User: The target is cell shape determination protein CcmA from Halalkalibacter, possibly just one domain of it.

Target sequence: MNMISTNGQEEDMVIECDTLLTGTFNGNLTVLPGAKLCLDALLHGDLYLKKNSIVTIQSTIVGNIYNEGARVELMGLVEGEMIEV

Starting antibody Fv: VH: DVQLQESGPSLVKPSQTLSLTCSVTGDTIKNSAYSWIRKFPGNRLEYMGYVNFDGRTFYNPSLKSRISITRDTSKNQYYLDLNSVTTEDTATYYCANNRLDYWGQGTLVTVSA VL: DIVLTQSPATLSVTPGNSVSLSCRASQSIEDGLHWYQQKSHESPRLLIKYVDRLESGIPSRFRGRGRGTRFRLSINSVETEDFGMYFCQQNRTAPLTFGGGTKLEIK

Predicted starting complex, target first:
Amino acid sequence: MNMISTNGQEEDMVIECDTLLTGTFNGNLTVLPGAKLCLDALLHGDLYLKKNSIVTIQSTIVGNIYNEGARVELMGLVEGEMIEV
Amino acid sequence: DVQLQESGPSLVKPSQTLSLTCSVTGDTIKNSAYSWIRKFPGNRLEYMGYVNFDGRTFYNPSLKSRISITRDTSKNQYYLDLNSVTTEDTATYYCANNRLDYWGQGTLVTVSA
Amino acid sequence: DIVLTQSPATLSVTPGNSVSLSCRASQSIEDGLHWYQQKSHESPRLLIKYVDRLESGIPSRFRGRGRGTRFRLSINSVETEDFGMYFCQQNRTAPLTFGGGTKLEIK
């Protein structure tokens, strides 16, 4: 399990393996097939979820979620929209 | 041009259920989350909870089993029920969108015998 | 729950002077801090999101700063329309919480 703590980096990131992300993230996140993301961070960006990924959202997503058939456990807030792709 | 408007009774007796409606125009509630917030005498604001775009809810633990937030997407309305009220529930109740940048004008609900 | 403590409770100012309002969080909320103004008989008005991002239509005399647990709202050259209540609010950790407010009044 990958554990990442961020403080506002301005780059997109690809989640390729099971990951806990905390803090604040400035950029878009993509979760690849088979990866699980525990997102306990403020996300200033969009979240892209590939088929057979899993995300648990515990804070606020400022942008949109683009979902290609992932399982989404929403415990926080999405300020944008959930969009099925 | 999103508009929210609260409606419901202004006076509720202790131990009864406080029931409010939020009517939304200029947007559809099926795609977004919508919230209830209240302001007590003395200017204290309390976030009560929301109903999500998929119908799931989050409730402030302080209100726990007393609160229910529901919606009717065909009427573009969502609702607050607060059970077993006391005089401490006297407040101005607001509905608001997910960003908390659009608020209704608020409705004062007094809980009194 | 995250407690937001605002100070001072009341701030008296002569129009034209500048003021600074404080908001302190009980634990880090990173940049998840927002500011609202509420005038008598009105709904809260969102001024600033995420510490320093002014909302559309908000005058540039409003500025926010901070991160973590300590935040400030500054108003340069206060105008008569600025008097009222100011609340901070956090969305980093559920449940969303508000500060107790600062009343800005004419001196």

Expert: All structures and binding changes here are computed predictions, with no measurement to confirm them.

User: What does changing L:arginine 92 to leucine do, numbering sequentially along each chain?

Expert: L:Arg92, in light-chain CDR-L3, forms a salt bridge with the target's Asp40, hydrogen bonds to that residue's backbone and lies against Leu42. Its own backbone bonds to target Ser59. The replacement ranks far worse, and the antibody can no longer be placed reliably. Losing the charge pairing with Asp40 is a likely cause.

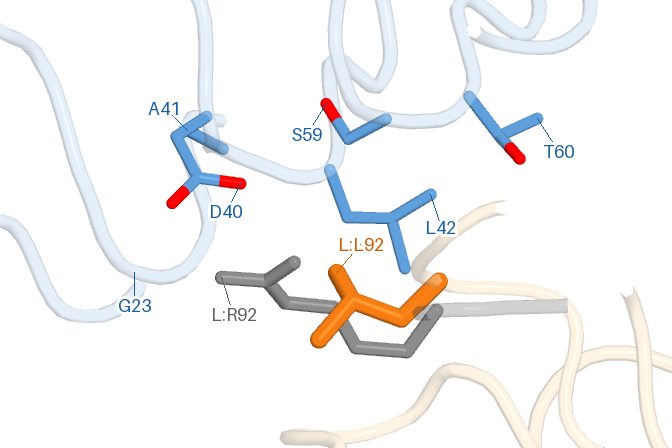
L:arginine 92 (gray) to leucine (orange), with target residues including Asp40, Leu42 and Ser59 in blue. These views use one predicted model apiece and draw its polar contacts as dashes; a bond that most other predictions lack is treated as absent in the text.

User: And next door, L:asparagine 91 to serine?

Expert: L:Asn91 rests on target Thr60, bonds to it through the backbone, and hydrogen bonds to Glu79. The predicted effect is neutral, so the baseline, the best design so far, stays. Serine keeps only the backbone bond, while heavy-chain H:Tyr50 gains contact with target Gly76. The asparagine side chain appears dispensable.

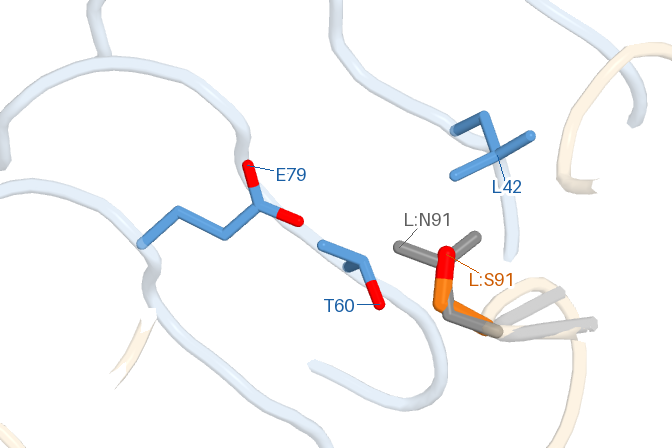
L:asparagine 91 to serine, beside target Leu42, Thr60 and Glu79.

User: What about L:arginine 53 to isoleucine?

Expert: This CDR-L2 arginine hydrogen bonds to target His44. The variant ranks about level and is not adopted. Isoleucine makes no lasting contact, which suggests that the bond contributes little.

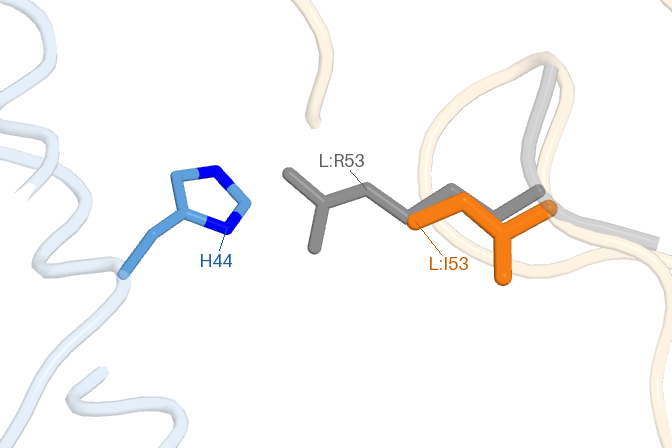
L:arginine 53 to isoleucine, near target His44.

User: How does L:glutamate 30 to arginine fare?

Expert: L:Glu30, in CDR-L1, sits against target Gly23. The calculation strongly disfavors the replacement and yields no dependable binding arrangement. A longer, oppositely charged side chain may fit poorly, but the Gly23 contact alone does not explain so large a loss.

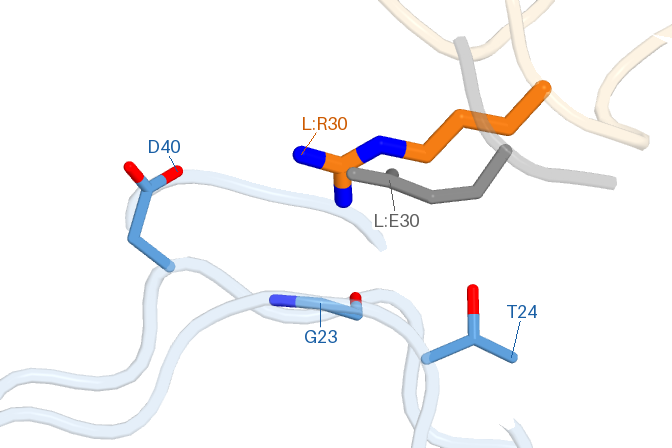
L:glutamate 30 to arginine, with target Gly23, Thr24 and Asp40.

User: The next step is H:asparagine 98 to tyrosine. What happens?

Expert: From CDR-H3, H:Asn98 hydrogen bonds to the backbone of target Val78 and Glu79 and nestles against Glu79. Tyrosine comes out far behind in the prediction, leaving the antibody's placement uncertain. Its ring is probably too bulky this close to the target's main chain.

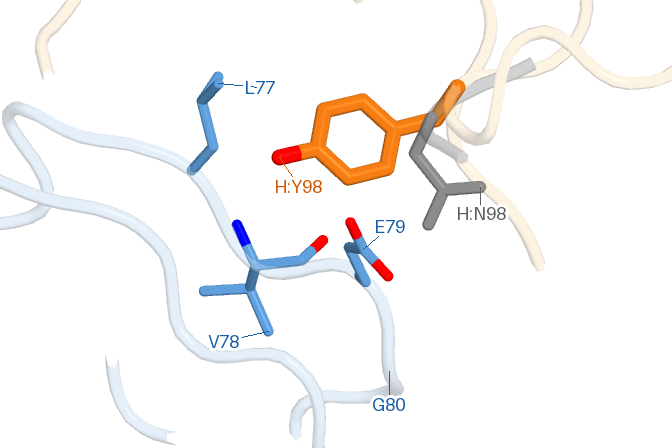
H:asparagine 98 to tyrosine, along target Leu77 to Gly80.

User: And L:tyrosine 50 to glycine?

Expert: This CDR-L2 ring lies across target His44 and Val62 and hydrogen bonds to Glu79. Glycine is predicted to weaken binding greatly, and no convincing complex emerges. Removing the ring presumably leaves a gap in the interface.

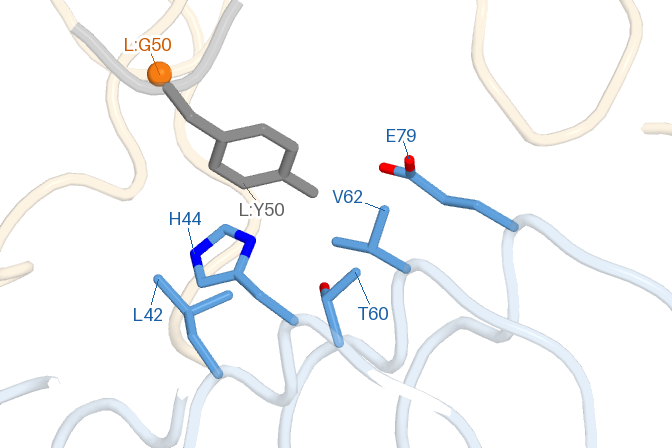
L:tyrosine 50 to glycine, facing target His44, Val62 and Glu79.

User: What does L:arginine 53 to aspartate do?

Expert: The baseline still has the arginine and its bond to target His44. The ranking is essentially unchanged, so arginine stays. Aspartate has no steady partner; H:Tyr50 gains contact with target Gly76, and H:Phe53 loses contact with Leu74. With hydrophobic and acidic replacements both tolerated, this position seems to matter little.

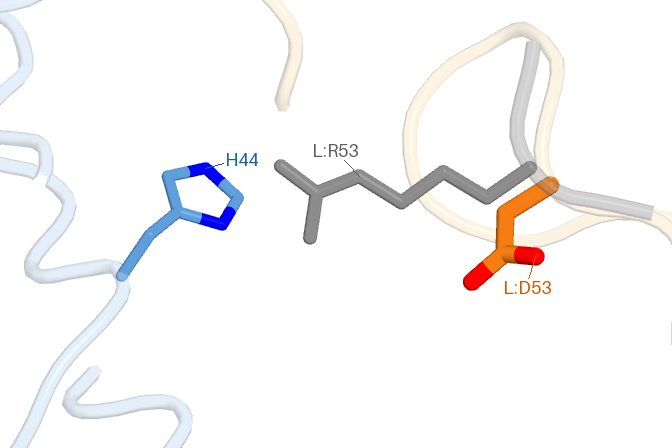
L:arginine 53 to aspartate, near target His44.

User: How about L:aspartate 31 to phenylalanine?

Expert: L:Asp31, in CDR-L1, also hydrogen bonds to target His44. The predicted effect is strongly negative, with no trustworthy binding geometry. Phenylalanine cannot make that bond, and its bulk may crowd the site.

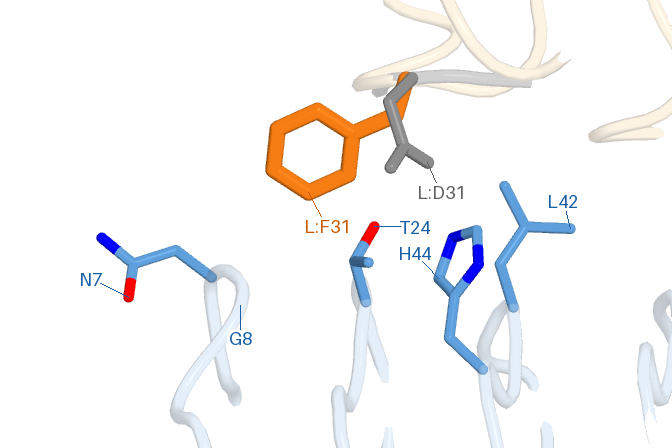
L:aspartate 31 to phenylalanine, overlaid on the baseline's pose, with target Thr24, Leu42 and His44.

User: And L:aspartate 31 to asparagine?

Expert: The same bond to target His44 is at stake. Asparagine ranks worse, though less severely than phenylalanine, and only grazes target Thr24, Leu42 and His44. Since it nearly matches aspartate in size, the negative charge probably helps secure the histidine.

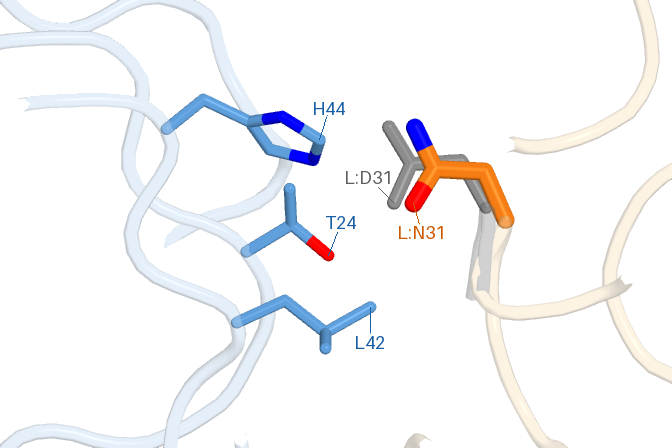
L:aspartate 31 to asparagine, with target Thr24, Leu42 and His44.

User: What happens with H:asparagine 98 to proline?

Expert: The asparagine touches target Glu79 and bonds to the backbone there and at Val78. Proline is favored by the calculation and enters the baseline. It stays against Glu79 without either hydrogen bond. Its compact ring may fit where tyrosine's cannot, and may stiffen the loop in a suitable shape, though the contacts alone do not explain the gain.

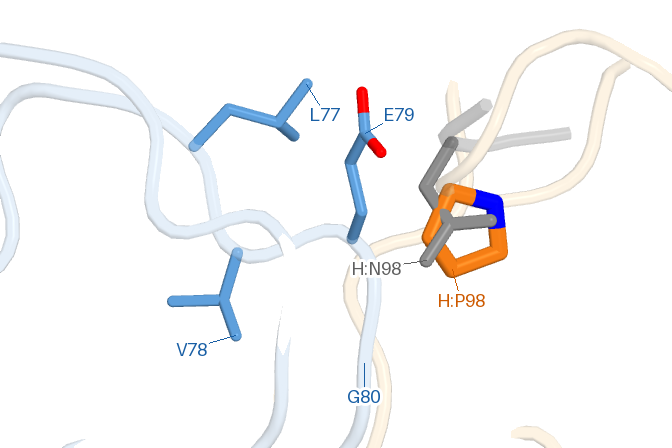
H:asparagine 98 to proline, along target Leu77 to Gly80.

User: And L:alanine 94 to leucine?

Expert: L:Ala94, in CDR-L3, only brushes target Met75. Leucine is predicted to strengthen binding and is carried forward alongside H:Pro98. It reaches target Gly76, while L:Arg92 settles against Ser59. The larger hydrophobic side chain likely fills space beside the glycine, whose lack of a side chain allows a close approach.

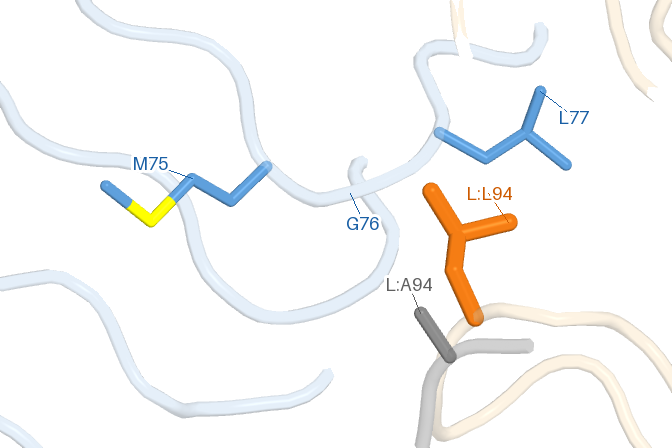
L:alanine 94 to leucine, beside target Met75, Gly76 and Leu77.

User: How does L:asparagine 91 to histidine compare with that baseline?

Expert: L:Asn91 still contacts target Thr60 and bonds to Thr60 and Glu79. Histidine comes out about even and is not kept. It preserves those bonds and reaches target Leu77; L:Tyr50 gains contact with Leu42, and L:Arg92 a backbone bond to Thr60. However, L:Lys49 loses its salt bridge to target Glu79, and L:Arg92 a hydrogen bond to Ser59. The gains and losses plausibly cancel.

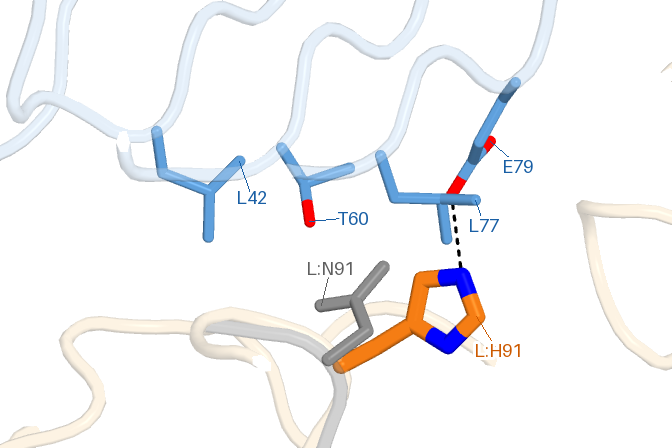
L:asparagine 91 to histidine, among target Leu42, Thr60, Leu77 and Glu79.

User: What about L:tyrosine 50 to phenylalanine?

Expert: The tyrosine now presses against target His44, Val62 and Glu79, and hydrogen bonds to Glu79. The calculation has no real preference, so tyrosine remains. Phenylalanine holds His44 and Val62 but lets go of Glu79, implying that the ring matters more than the hydroxyl.

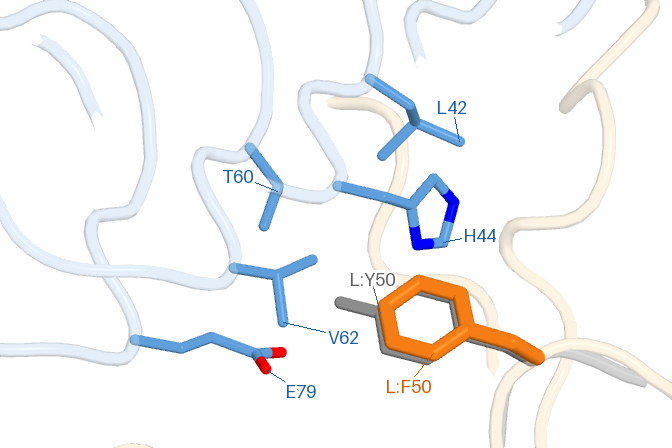
L:tyrosine 50 to phenylalanine, facing target His44, Val62 and Glu79.

User: The next step is H:phenylalanine 53 to isoleucine. How does it rank?

Expert: In the baseline, this CDR-H2 ring leans on target Met82. The replacement ranks worse and is dropped. Isoleucine keeps no stable contact, so hydrophobic character alone seems insufficient without the ring's reach and flat face.

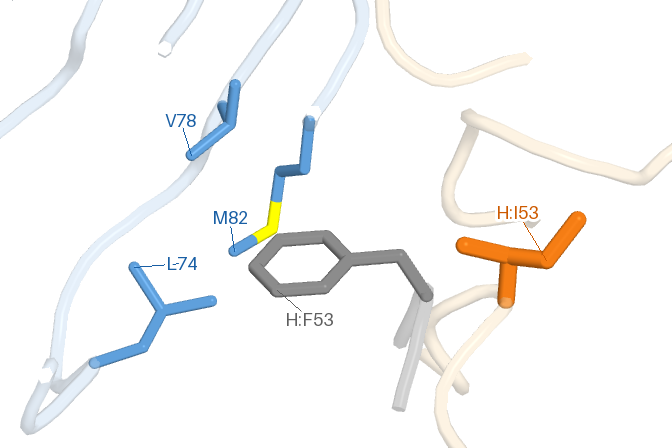
H:phenylalanine 53 to isoleucine, with target Leu74, Val78 and Met82.

User: And L:tyrosine 50 to glutamate?

Expert: As before, the tyrosine covers target His44, Val62 and Glu79 and bonds to Glu79. Glutamate is heavily disfavored by the calculation. It finds no lasting partner and the antibody shifts, costing L:Arg53 its bond to target His44 and L:Arg92 its packing against Ser59. As with glycine, the missing ring is the likely problem, perhaps compounded by repulsion from Glu79.

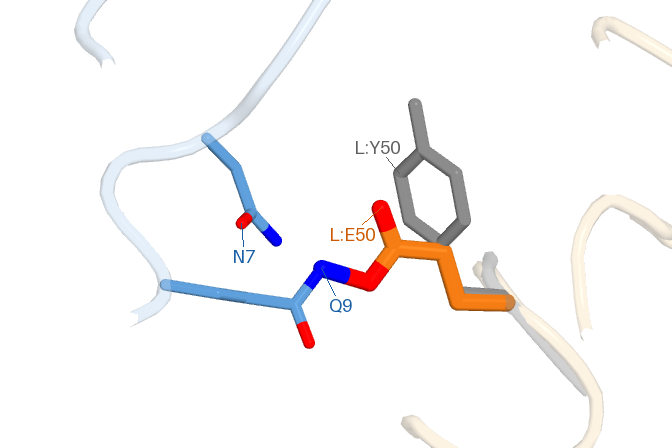
L:tyrosine 50 to glutamate, with the old binder overlaid on the new pose, near target Asn7 and Gln9.

User: What does H:serine 32 to lysine do?

Expert: H:Ser32, in CDR-H1, has only glancing contact with target Gly80 and Glu81. Lysine comes out ahead in the prediction and joins the baseline. It lies along Glu81, while H:Asn31 gains contact with target Met82 and H:Tyr50 with Leu74. Greater length and a positive charge near an acidic residue probably help, although no salt bridge is predicted for it.

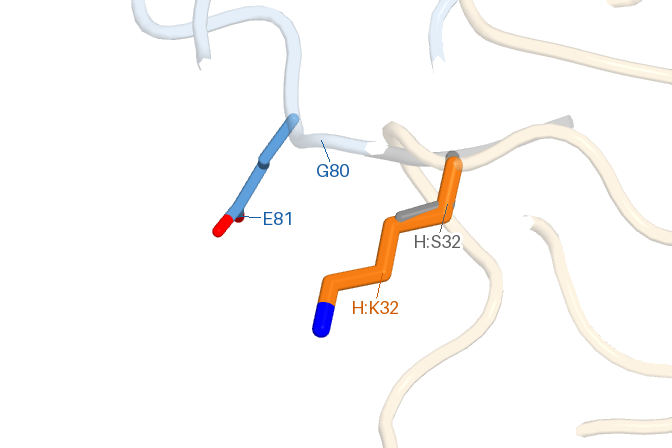
H:serine 32 to lysine, beside target Gly80 and Glu81.

User: And H:arginine 99 to glutamate?

Expert: This CDR-H3 arginine rests against target Glu79. The predicted effect is large and negative, so arginine stays. Glutamate still touches Glu79, but the antibody moves, losing the salt bridge from L:Lys49 to that residue, along with the contacts of H:Asn31 with target Met82 and H:Tyr50 with Leu74. Repulsion between the neighboring acids is a reasonable explanation.

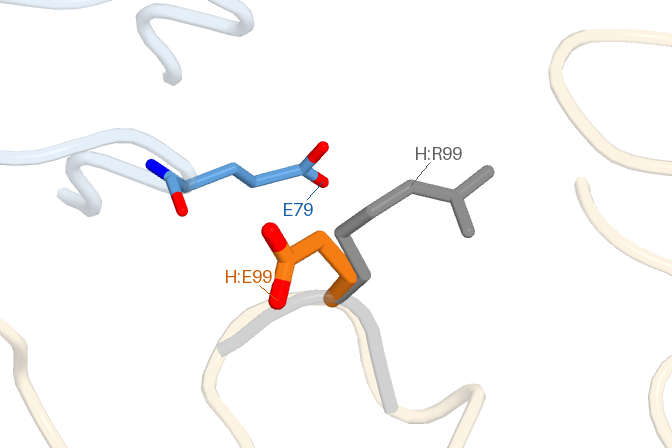
H:arginine 99 to glutamate, next to target Glu79.

User: Which design is best overall?

Expert: It combines H:asparagine 98 to proline, L:alanine 94 to leucine and H:serine 32 to lysine. It ranks far better than the start, and its interface is predicted with confidence.

Final sequence: VH: DVQLQESGPSLVKPSQTLSLTCSVTGDTIKNKAYSWIRKFPGNRLEYMGYVNFDGRTFYNPSLKSRISITRDTSKNQYYLDLNSVTTEDTATYYCANPRLDYWGQGTLVTVSA VL: DIVLTQSPATLSVTPGNSVSLSCRASQSIEDGLHWYQQKSHESPRLLIKYVDRLESGIPSRFRGRGRGTRFRLSINSVETEDFGMYFCQQNRTLPLTFGGGTKLEIK

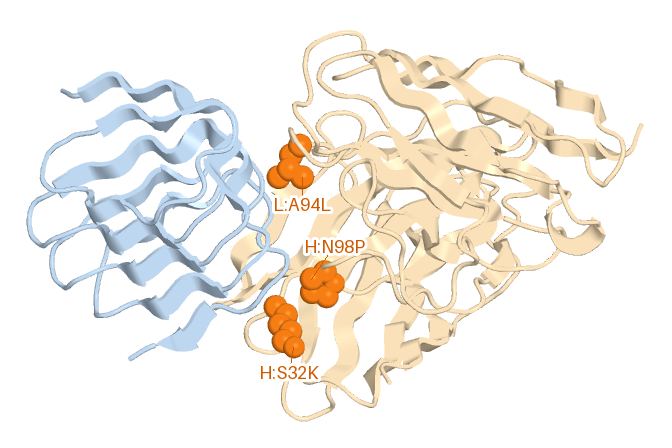
The whole final complex, with the target pale blue, the binder pale orange and the side chains that differ from the start as orange spheres.

User: So what does this target want from a binder?

Expert: In the light chain, the predictions favor arginine at L:92 against target Asp40, an acid at L:31 facing His44, and an aromatic ring at L:50 over His44 and Val62. They also favor leucine over alanine at L:94, beside target Gly76, and glutamate over arginine at L:30. Positions L:53 and L:91 tolerate the replacements tried, without benefit.

In the heavy chain, they favor compact proline at H:98, positive side chains at H:99 and H:32 beside the target's acidic Glu79 and Glu81, and an aromatic ring at H:53 against Leu74 and Met82.

The predictions argue against acids near target Glu79, bulky rings at H:98 or L:31, stripping the charge from L:92 or L:31, and giving up the ring at L:50 or H:53.